# Tuning an antibody against a winged helix domain

The target is a winged helix DNA-binding domain-containing protein, and the starting binder is an antibody Fv. Nothing here is measured in a lab: the structures are predicted, and each effect is judged from the computed interface.

Target sequence: MPELPELNPVIHGKLRLALLSLLSGVDEAEFTWLRSRTGSTDGNLGAQLMKLEEAGYVTVEKRFVQRKPQTLYRMTEAGRAALTEYVQALKQLLGGAIVS

Starting design: VH: DVQLQESGPSLVKPSQTLSLTCSVTGDSITSGAWSWIRKFPGNRLEYMGYVLGGGTAYYNPSLKSRISITRDTSKNQYYLDLNSVTTEDTATYYCANGNLKYWGQGTLVTVSA VL: DIVLTQSPATLSVTPGNSVSLSCRASQSVRKYLHWYQQKSHESPRLLIKYADELLSGIPSRFSGSGSGTDFTLSINSVETEDFGMYFCQQAESLPYTFGGGTKLEIK

Here is the predicted structure of the unmutated complex.
């Protein structure tokens, strides 16, 4: 057992952490909404969401609204649990570094 | 690319605990969800549950009091323990990653007196 | 649990002909429906995710369609390598569930 907690490397990234945080607050989110909230490029946003989907933290739905393609993302139950684990690990790490 | 491989005994007696190991290469199990699935004779597949890198697990309610899924991140392995088995637990057991894209080769476990 | 009913249970086809496999869910799974192929003595192989997204490396003769409760896997011009079992799987809610499978066999 390590003395310092390990941080989930898929979650411990600037954009991926922001995406999970945003998704935790909604039932589902459009790609364009996530882009506007994070300020990311389409390519980088797509790649980071793909990493979250590969990990099982996010699911994707492609649909049409008024004949326009729309891509929706949703945090899975595993993603929500993994974010909780990450926050607990981060609190443990930062508590020792900040408060003392 | 992620590779998964199951290992463990192929024969277990009724009332014993079935214990399997999944060895993962090509990715760290500190992230993602890591699943166990089984396939019964007659081609019925059952999702058994997952474990996260931090140890949080989900178990199919059909197995809830009998199943434990754990992991050892230092070995990059995760484990299935199924208690109090009967012949109805005879199946091919698979480990798989979080979005069920990568699967192990499967291991047949027979429960027989 | 969400029940997935696959039909037919067995489908015999002459290579070169086209087929469609059905998967019906007991309640809406939106587009969170995946298709797998499993050949003898192999593990399941993911073919299509999210009802209609073909995975990289899967031949273009495979396609998927549907949403909600009714889903179809289509194989245009079946090849001998396509024979085997096909399963649908829903990822709408835990526990994930699988259909009973369709066996595709040579006529």
């Amino acid at each position: 057992m390590p003395e310092l907690p390990e941080l989930n490397p898929v979650i411990h990234g600037k954009l991926r952490l922001a995406l999970l945080s945003l998704l935790s607050g909604v039932d589902e989110a459009e790609f364009t909404w996530l882009r506007s909230r994070t300020g990311s490029t389409d390519g980088n946003l797509g790649a980071q969401l793909m990493k979250l989907e590969e990990a099982g933290y996010v699911t994707v739905e492609k649909r049409f609204v008024q004949r326009k393609p729309q891509t929706l993302y949703r945090m899975t139950e595993a993603g929500r649990a993994a974010l909780t684990e990450y926050v607990q690990a981060l609190k443990q790490l930062l508590g020792g570094a900040i408060v003392s | 690319d992620v590779q998964l491989q199951e290992s463990g005994p192929s024969l277990v007696k009724p009332s014993q605990t079935l214990s399997l190991t999944c060895s993962v290469t090509g990715d760290s199990i500190t992230s993602g969800a890591w699943s166990w699935i089984r396939k019964f004779p007659g081609n019925r597949l059952e999702y058994m549950g997952y474990v996260l890198g931090g140890g949080t697990a989900y178990y199919n309610p059909s197995l809830k009091s009998r199943i434990s899924i754990t992991r050892d991140t230092s070995k990059n392995q995760y484990y299935l323990d199924l208690n109090s088995v009967t012949t109805e637990d005879t199946a091919t057991y698979y480990c798989a990653n979080g979005n069920l894209k990568y699967w192990g080769q499967g291991t047949l476990v027979t429960v027989s007196a | 649990d969400i029940v997935l009913t696959q039909s037919p249970a067995t489908l015999s086809v002459t290579p070169g002909n086209s087929v469609s496999l059905s998967c019906r869910a007991s309640q809406s799974v939106r587009k969170y429906l995946h298709w797998y192929q499993q050949k003898s003595h192999e593990s399941p192989r993911l073919l299509i995710k999210y009802a209609d997204e073909l995975l990289s490396g899967i031949p273009s003769r495979f396609s998927g369609s549907g949403s909600g409760t009714d889903f179809t896997l289509s194989i245009n011009s079946v090849e001998t390598e396509d024979f085997g079992m096909y399963f649908c799987q829903q990822a709408e809610s835990l526990p994930y569930t699988f259909g009973g499978g369709t066996k595709l066999e040579i006529k």

Binder residues carry H: for the heavy chain or L: for the light chain, and target residues have no prefix. Numbering runs sequentially along each chain.

The starting design sits on a glutamate-rich surface. CDR-H1 lies along Glu6, Pro9 and Val10, and its backbone hydrogen-bonds to Ala55 and Tyr57. CDR-H2 covers a helix bearing Ala78, Ala81, Ala82 and Glu85. The light chain lays L:Tyr50 across Glu53, Thr59 and Val60, and forms salt bridges with Glu28, Glu53, Lys62 and Arg74. Each mutant is built on the best design so far, called the baseline, and compared with it.

## 1. H:L52P

In silico, the H:L52P mutant's affinity improves over the baseline. H:Leu52 rests against Ala81, Ala82 and Glu85, whereas proline only grazes Asn8 and Tyr57. The pose shifts, loosening parts of CDR-H1 but letting H:Arg71 form a salt bridge with Glu6 and H:Asn97 bond to the Glu54 backbone. The gain probably comes from this reseating. The swap is kept.

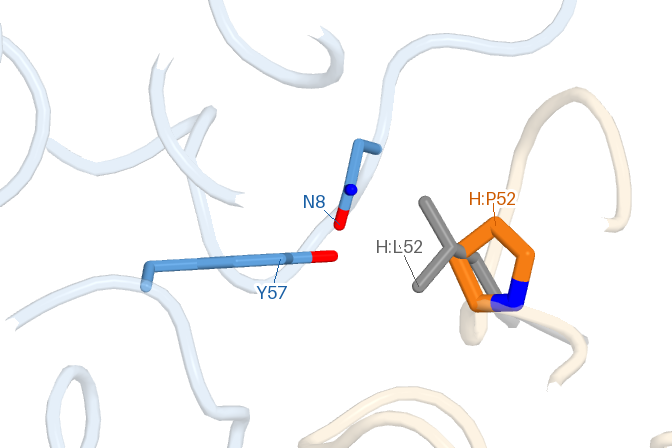
H:L52P near Asn8 and Tyr57, with the old binder laid onto the new pose, the old side chain gray, the new one orange and target residues blue. Only one of the repeated predictions is pictured each time, with dashes for its possible hydrogen bonds; the description keeps to bonds found in a majority of the models.

## 2. H:P52L + H:G54L + L:Y32V

The predicted effect of H:P52L + H:G54L + L:Y32V on binding is an improvement. The pose shifts again: H:Leu52 returns to its helix, and H:Ser31 regains Pro9 and Val10. H:Leu54 meets Glu85 with both side chain and backbone, where glycine made only faint contacts. L:Val32 still touches Thr59 but gives up the tyrosine's hydrogen bonds to Thr59 and Arg74. No single swap can take the credit, and all three enter the baseline.

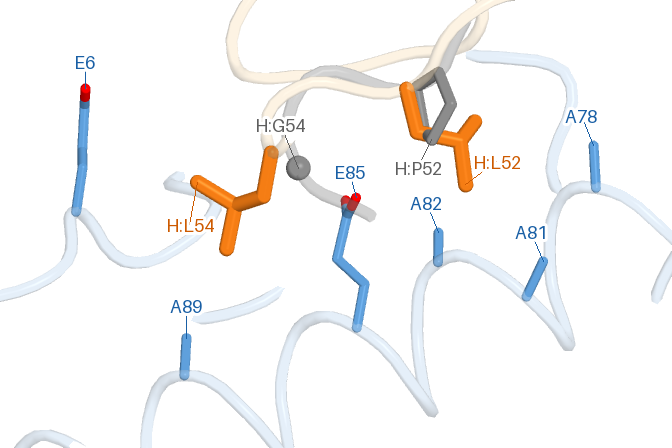
H:P52L + H:G54L with Glu6, Ala81, Ala82 and Glu85, the old binder laid onto the new pose.

## 3. H:G53W + L:L94V

With H:G53W + L:L94V, modelled binding is roughly preserved. Glycine only brushes Glu85, while tryptophan reaches Glu6, Leu7 and Asn8. L:Val94 touches Glu77 as leucine did. CDR-H1 loses contacts with Asn8, Pro9 and Val10, so gains and losses may cancel. The baseline stays.

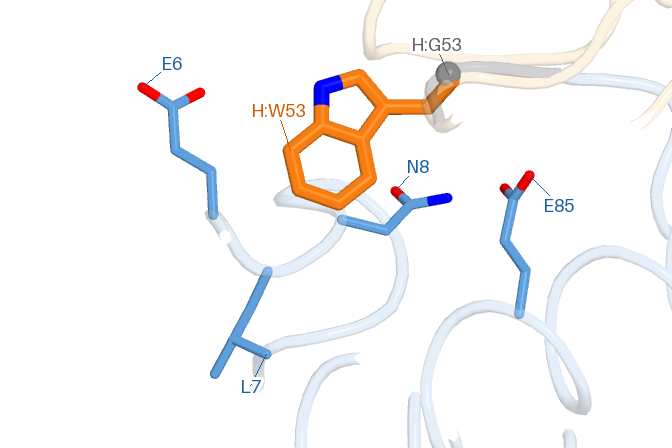
H:G53W with Glu6, Leu7, Asn8 and Glu85.

## 4. H:S31I

Binding-wise, the H:S31I mutant is predicted to be severely impaired. Isoleucine touches Pro9 and Val10 just as serine does, but hydrogen bonds vanish between H:Thr30 and Asn8, H:Ala33 and Ala55, and H:Asn99 and Glu53. The bulkier side chain may keep the surrounding loops from settling against the target.

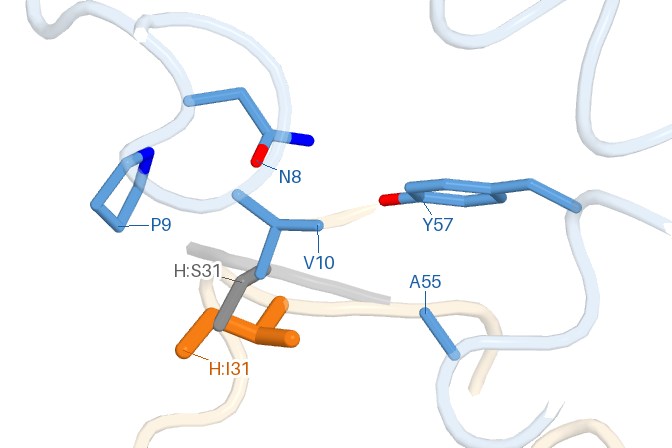
H:S31I beside Asn8, Pro9, Val10, Ala55 and Tyr57.

## 5. H:L54I

H:L54I is expected to yield a looser binder. Isoleucine still touches Glu85 and also reaches Glu6, but the backbone hydrogen bond to Glu85 goes, as does the contact between H:Ser31 and Pro9. Branching next to the backbone may suit this turn poorly.

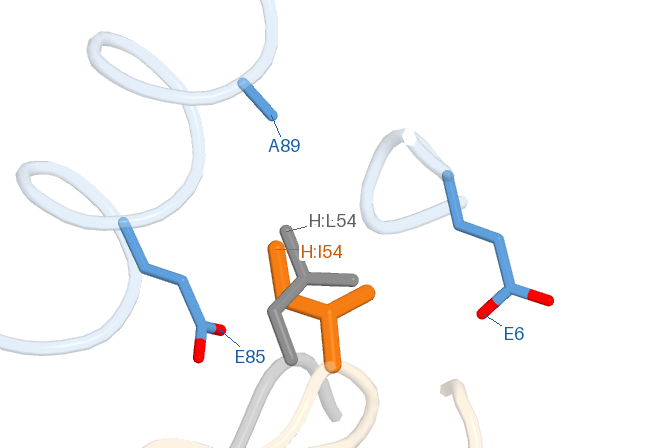
H:L54I with Glu6, Glu85 and Ala89.

## 6. L:K49Q

The binder with L:K49Q about matches the baseline in predicted binding. The framework lysine's salt bridge to Glu53 gives way to a glancing contact, while L:Glu53 settles against the target's Lys62. That bridge appears dispensable, though the swap is not kept.

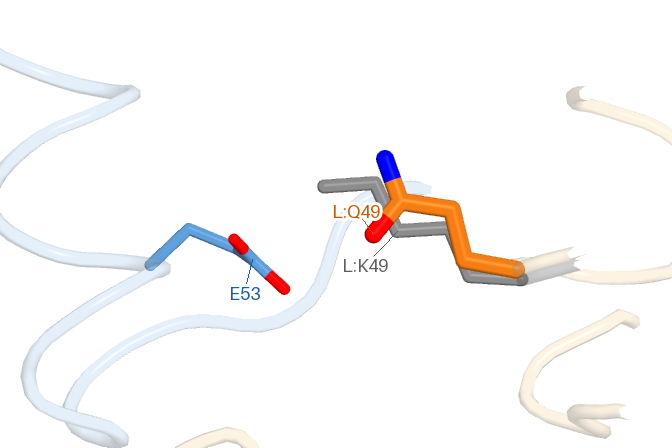
L:K49Q next to the target's Glu53.

## 7. L:Y50N

In silico, the L:Y50N mutant's affinity declines sharply. Asparagine keeps a hydrogen bond to Glu53 and adds one to the Val60 backbone, but loses the ring's packing across Glu53, Thr59 and Val60. H:Asn99 also loses its bond to Glu53. Polar contacts apparently cannot replace the broad aromatic surface.

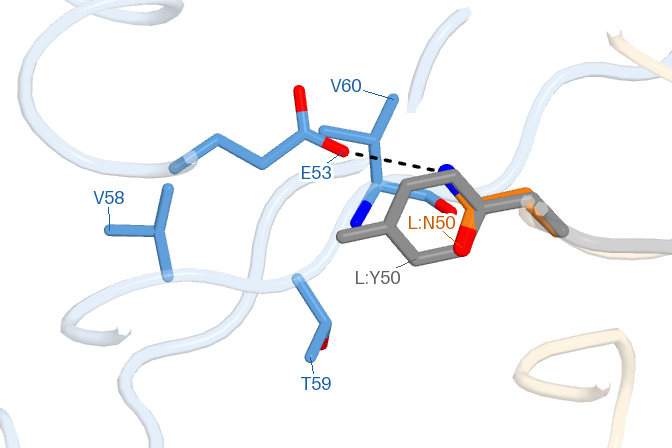
L:Y50N with Glu53, Val58, Thr59 and Val60.

## 8. H:L52Y

The computed effect of H:L52Y on binding is a large reduction. Leucine fits against Ala81, Ala82 and Glu85, but the tyrosine mutant cannot be placed reliably, so its contacts are unknown. Alanines let a helix approach closely, which may leave too little room for a ring.

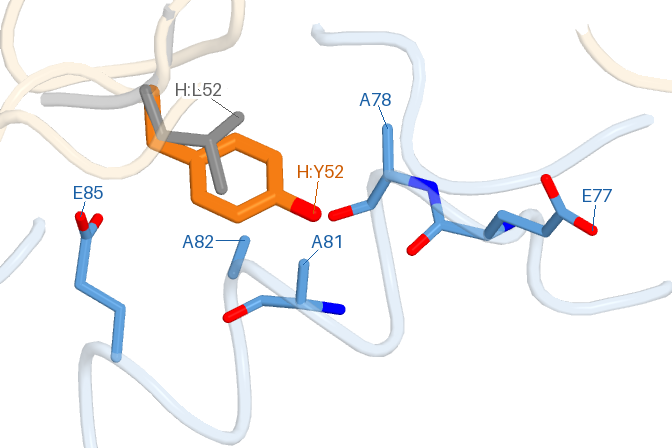
H:L52Y laid onto the earlier design's pose, with Glu77, Ala78, Ala81, Ala82 and Glu85.

## 9. H:G32D + L:L94I

With H:G32D + L:L94I, predicted binding is diminished. Aspartate touches Ala55 but loses glycine's backbone hydrogen bond to Tyr57, while L:Ile94 keeps the Glu77 contact. New contacts elsewhere with Glu54 and Glu85 do not compensate. A negative charge near this acidic helix is a plausible cause, though the swaps are not tested separately.

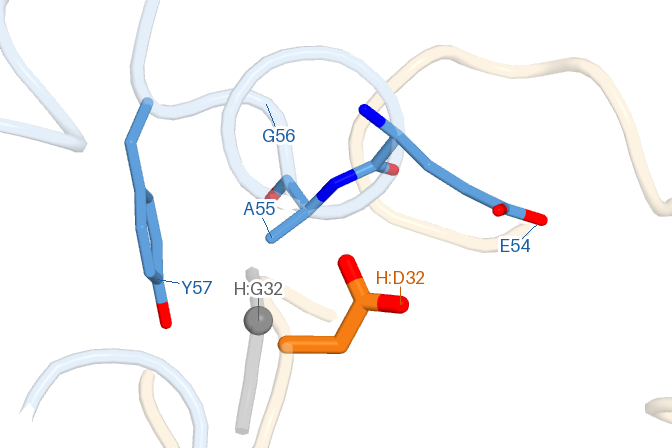
H:G32D beside Glu54, Ala55, Gly56 and Tyr57.

## 10. H:L52W + L:Y50W + L:L94R

In modelled binding, the H:L52W + L:Y50W + L:L94R mutant is badly impaired. The original residues cover the Ala81 helix, the Thr59 strand and Glu77, and no dependable placement emerges once they are replaced. Crowding by H:Trp52 would echo the tyrosine result, but any of the swaps could contribute.

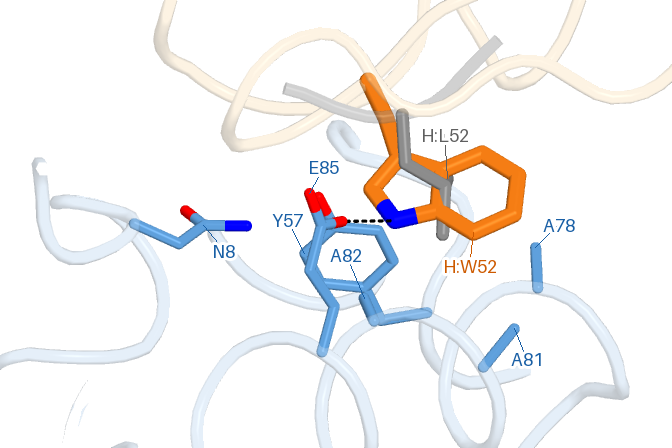
H:L52W with Asn8, Tyr57, Ala78, Ala81, Ala82 and Glu85.

## 11. L:Y50R

L:Y50R is predicted to yield a far looser binder. Arginine might seem a natural partner for Glu53, yet the complex becomes too uncertain to read contacts from. As with asparagine, losing the flat ring over Thr59 and Val60 is a likely cost.

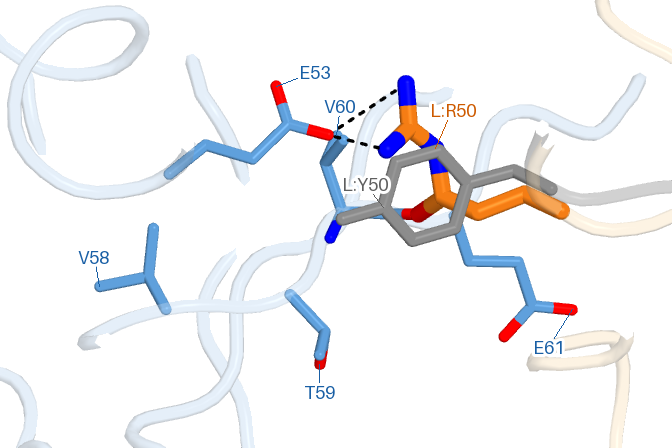
L:Y50R with Glu53 and the strand from Val58 to Glu61.

## 12. H:Y50N + H:G55L + L:E92R

The binder with H:Y50N + H:G55L + L:E92R underperforms the baseline in computed binding. H:Asn50 loses tyrosine's contact with Ala78, and the charge reversal at L:Glu92 removes the salt bridge to Arg74. H:Leu55 retains the backbone bond to Glu85. CDR-H2 gains contacts elsewhere while CDR-H1 loses some, so the blame is hard to assign.

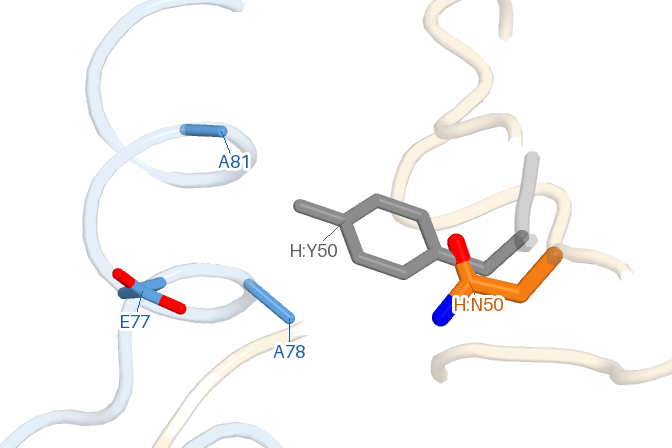
H:Y50N near Glu77, Ala78 and Ala81.

## 13. H:G32A + L:A91F

In silico, the H:G32A + L:A91F mutant's affinity improves over the baseline. H:Ala32 sets a methyl group against Ala55 and, unlike aspartate, keeps the backbone bond to Tyr57. L:Phe91 presses against Thr59, which alanine scarcely reached. H:Ser31 also gains a backbone bond to Tyr57. Both swaps seem to fill spare space, though their separate effects are unknown. The pair joins the baseline.

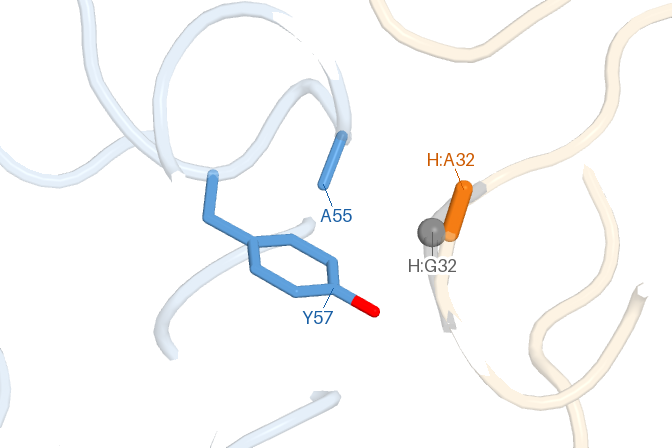
H:G32A with Ala55 and Tyr57.

## 14. H:T30Q + H:L52K

The predicted effect of H:T30Q + H:L52K on binding is a steep reduction. Glutamine keeps the backbone bond to Asn8, hydrogen-bonds to Glu6 and touches Pro9. Lysine meets Ala81, Ala82 and Glu85 as leucine did, and L:Arg30 loses its packing against Glu61. These contacts hardly explain so large a drop, although burying a charge against alanines could be costly.

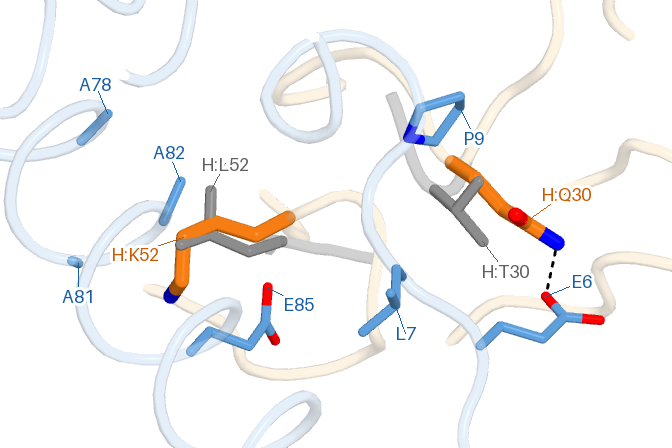
H:T30Q + H:L52K with Glu6, Pro9, Ala81, Ala82 and Glu85.

## 15. L:R30W + L:Y50F

With L:R30W + L:Y50F, modelled binding is greatly diminished. Both positions keep their packing, but tryptophan forfeits arginine's salt bridges to Glu28 and Glu61, and phenylalanine lacks the hydroxyl that bonds to Glu53. Polar contacts seem important at one or both sites.

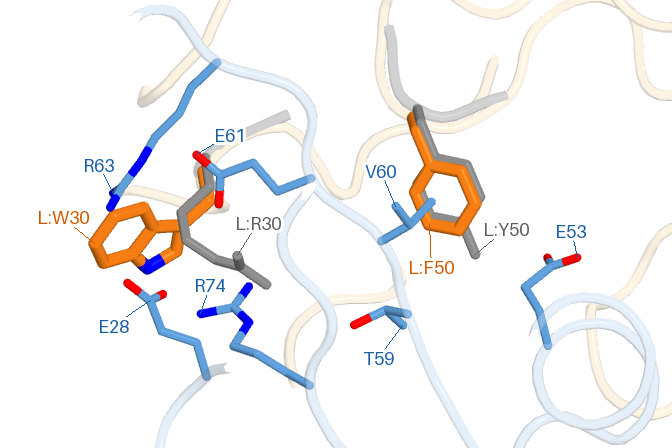
L:R30W + L:Y50F with Glu28, Glu53, Thr59, Val60, Glu61 and Arg74.

## 16. H:S31W + L:Y50E

Binding-wise, the H:S31W + L:Y50E mutant is predicted to be heavily impaired. Tryptophan leaves Val10 and spreads from Glu6 to Pro9, while H:Thr30 loses its hold and H:Ala32 its bond to Tyr57. L:Glu50 still touches Val60 but puts a negative charge beside Glu53, where tyrosine made a hydrogen bond. Crowding and repulsion may both contribute.

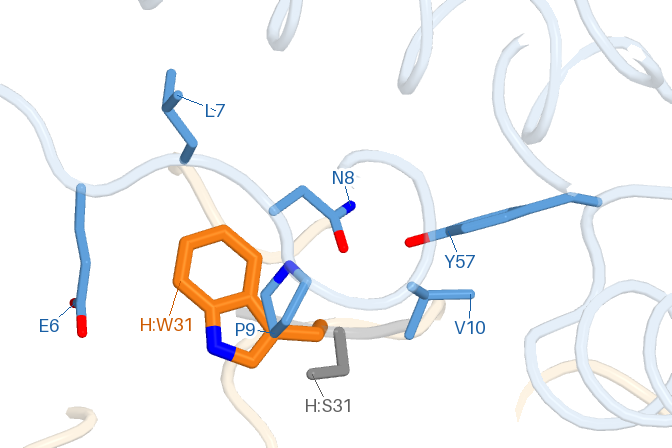
H:S31W with Tyr57 and the stretch from Glu6 to Val10.

## 17. H:T30D + H:G55R

H:T30D + H:G55R is expected to yield a looser binder. The backbone bonds to Asn8 and Glu85 survive, but arginine adds no salt bridge. Aspartate touches Pro9 and brings its charge close to Glu6, against which threonine rested. That repulsion is a plausible, unproven cause.

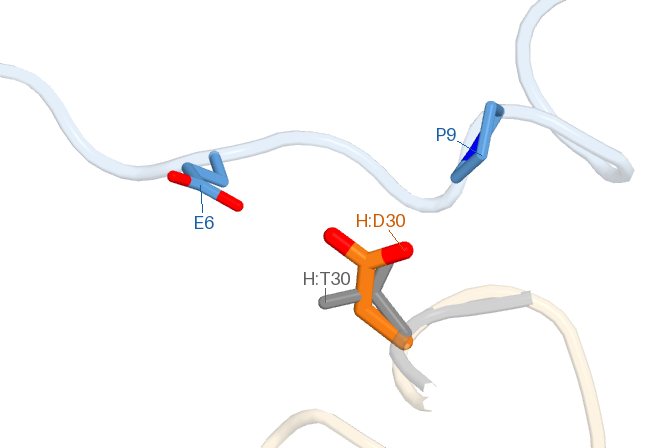
H:T30D beside Glu6 and Pro9.

## What this target wants

The best design is mutant 13, which differs from the start by H:G32A + H:G54L + L:Y32V + L:A91F. Its interface is confidently modelled, and its predicted binding is far better than the starting design's.

Final design: VH: DVQLQESGPSLVKPSQTLSLTCSVTGDSITSAAWSWIRKFPGNRLEYMGYVLGLGTAYYNPSLKSRISITRDTSKNQYYLDLNSVTTEDTATYYCANGNLKYWGQGTLVTVSA VL: DIVLTQSPATLSVTPGNSVSLSCRASQSVRKVLHWYQQKSHESPRLLIKYADELLSGIPSRFSGSGSGTDFTLSINSVETEDFGMYFCQQFESLPYTFGGGTKLEIK

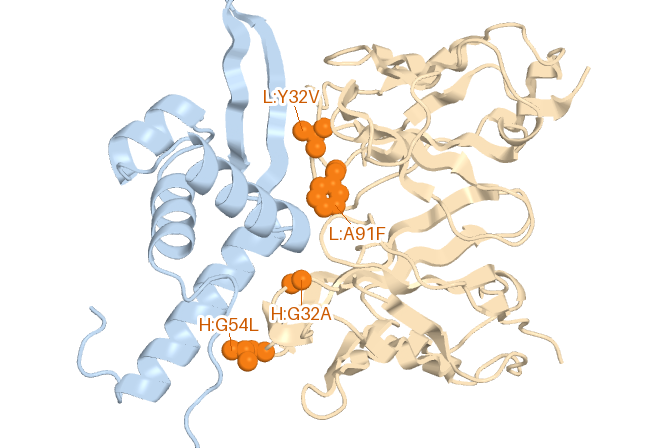
The final complex, with the target pale blue, the binder pale orange and the side chains that differ from the start as orange spheres.

The predictions favor small residues in CDR-H1. H:Thr30, H:Ser31, H:Ala32 and H:Ala33 let the backbone bond to Asn8, Tyr57 and Ala55. In CDR-H2 they favor a modest nonpolar side chain, H:Leu52, against the alanine-rich helix, although proline also works in a shifted pose. H:Tyr50 covers Ala78, while H:Leu54, H:Gly55 and H:Thr56 cradle Glu85 with their backbones.

On the light chain, L:Tyr50 supplies both a ring and a hydroxyl, and every mutant replacing it fares far worse. Nonpolar L:Val32 and L:Phe91 join it around Thr59. The best design also keeps positive L:Arg30 by Glu28 and Glu61 and negative L:Glu92 by Arg74. L:Lys49 tolerates glutamine, and L:Leu94 appears to accept valine.

The predictions argue against bulk at H:Ser31, a large ring at H:Leu52 and isoleucine at H:Leu54. Less certainly, because those swaps come in combinations, they disfavor a charge at H:Leu52 and new acidic residues near the target's glutamates. Added packing looks most useful where it leaves the backbone hydrogen bonds intact.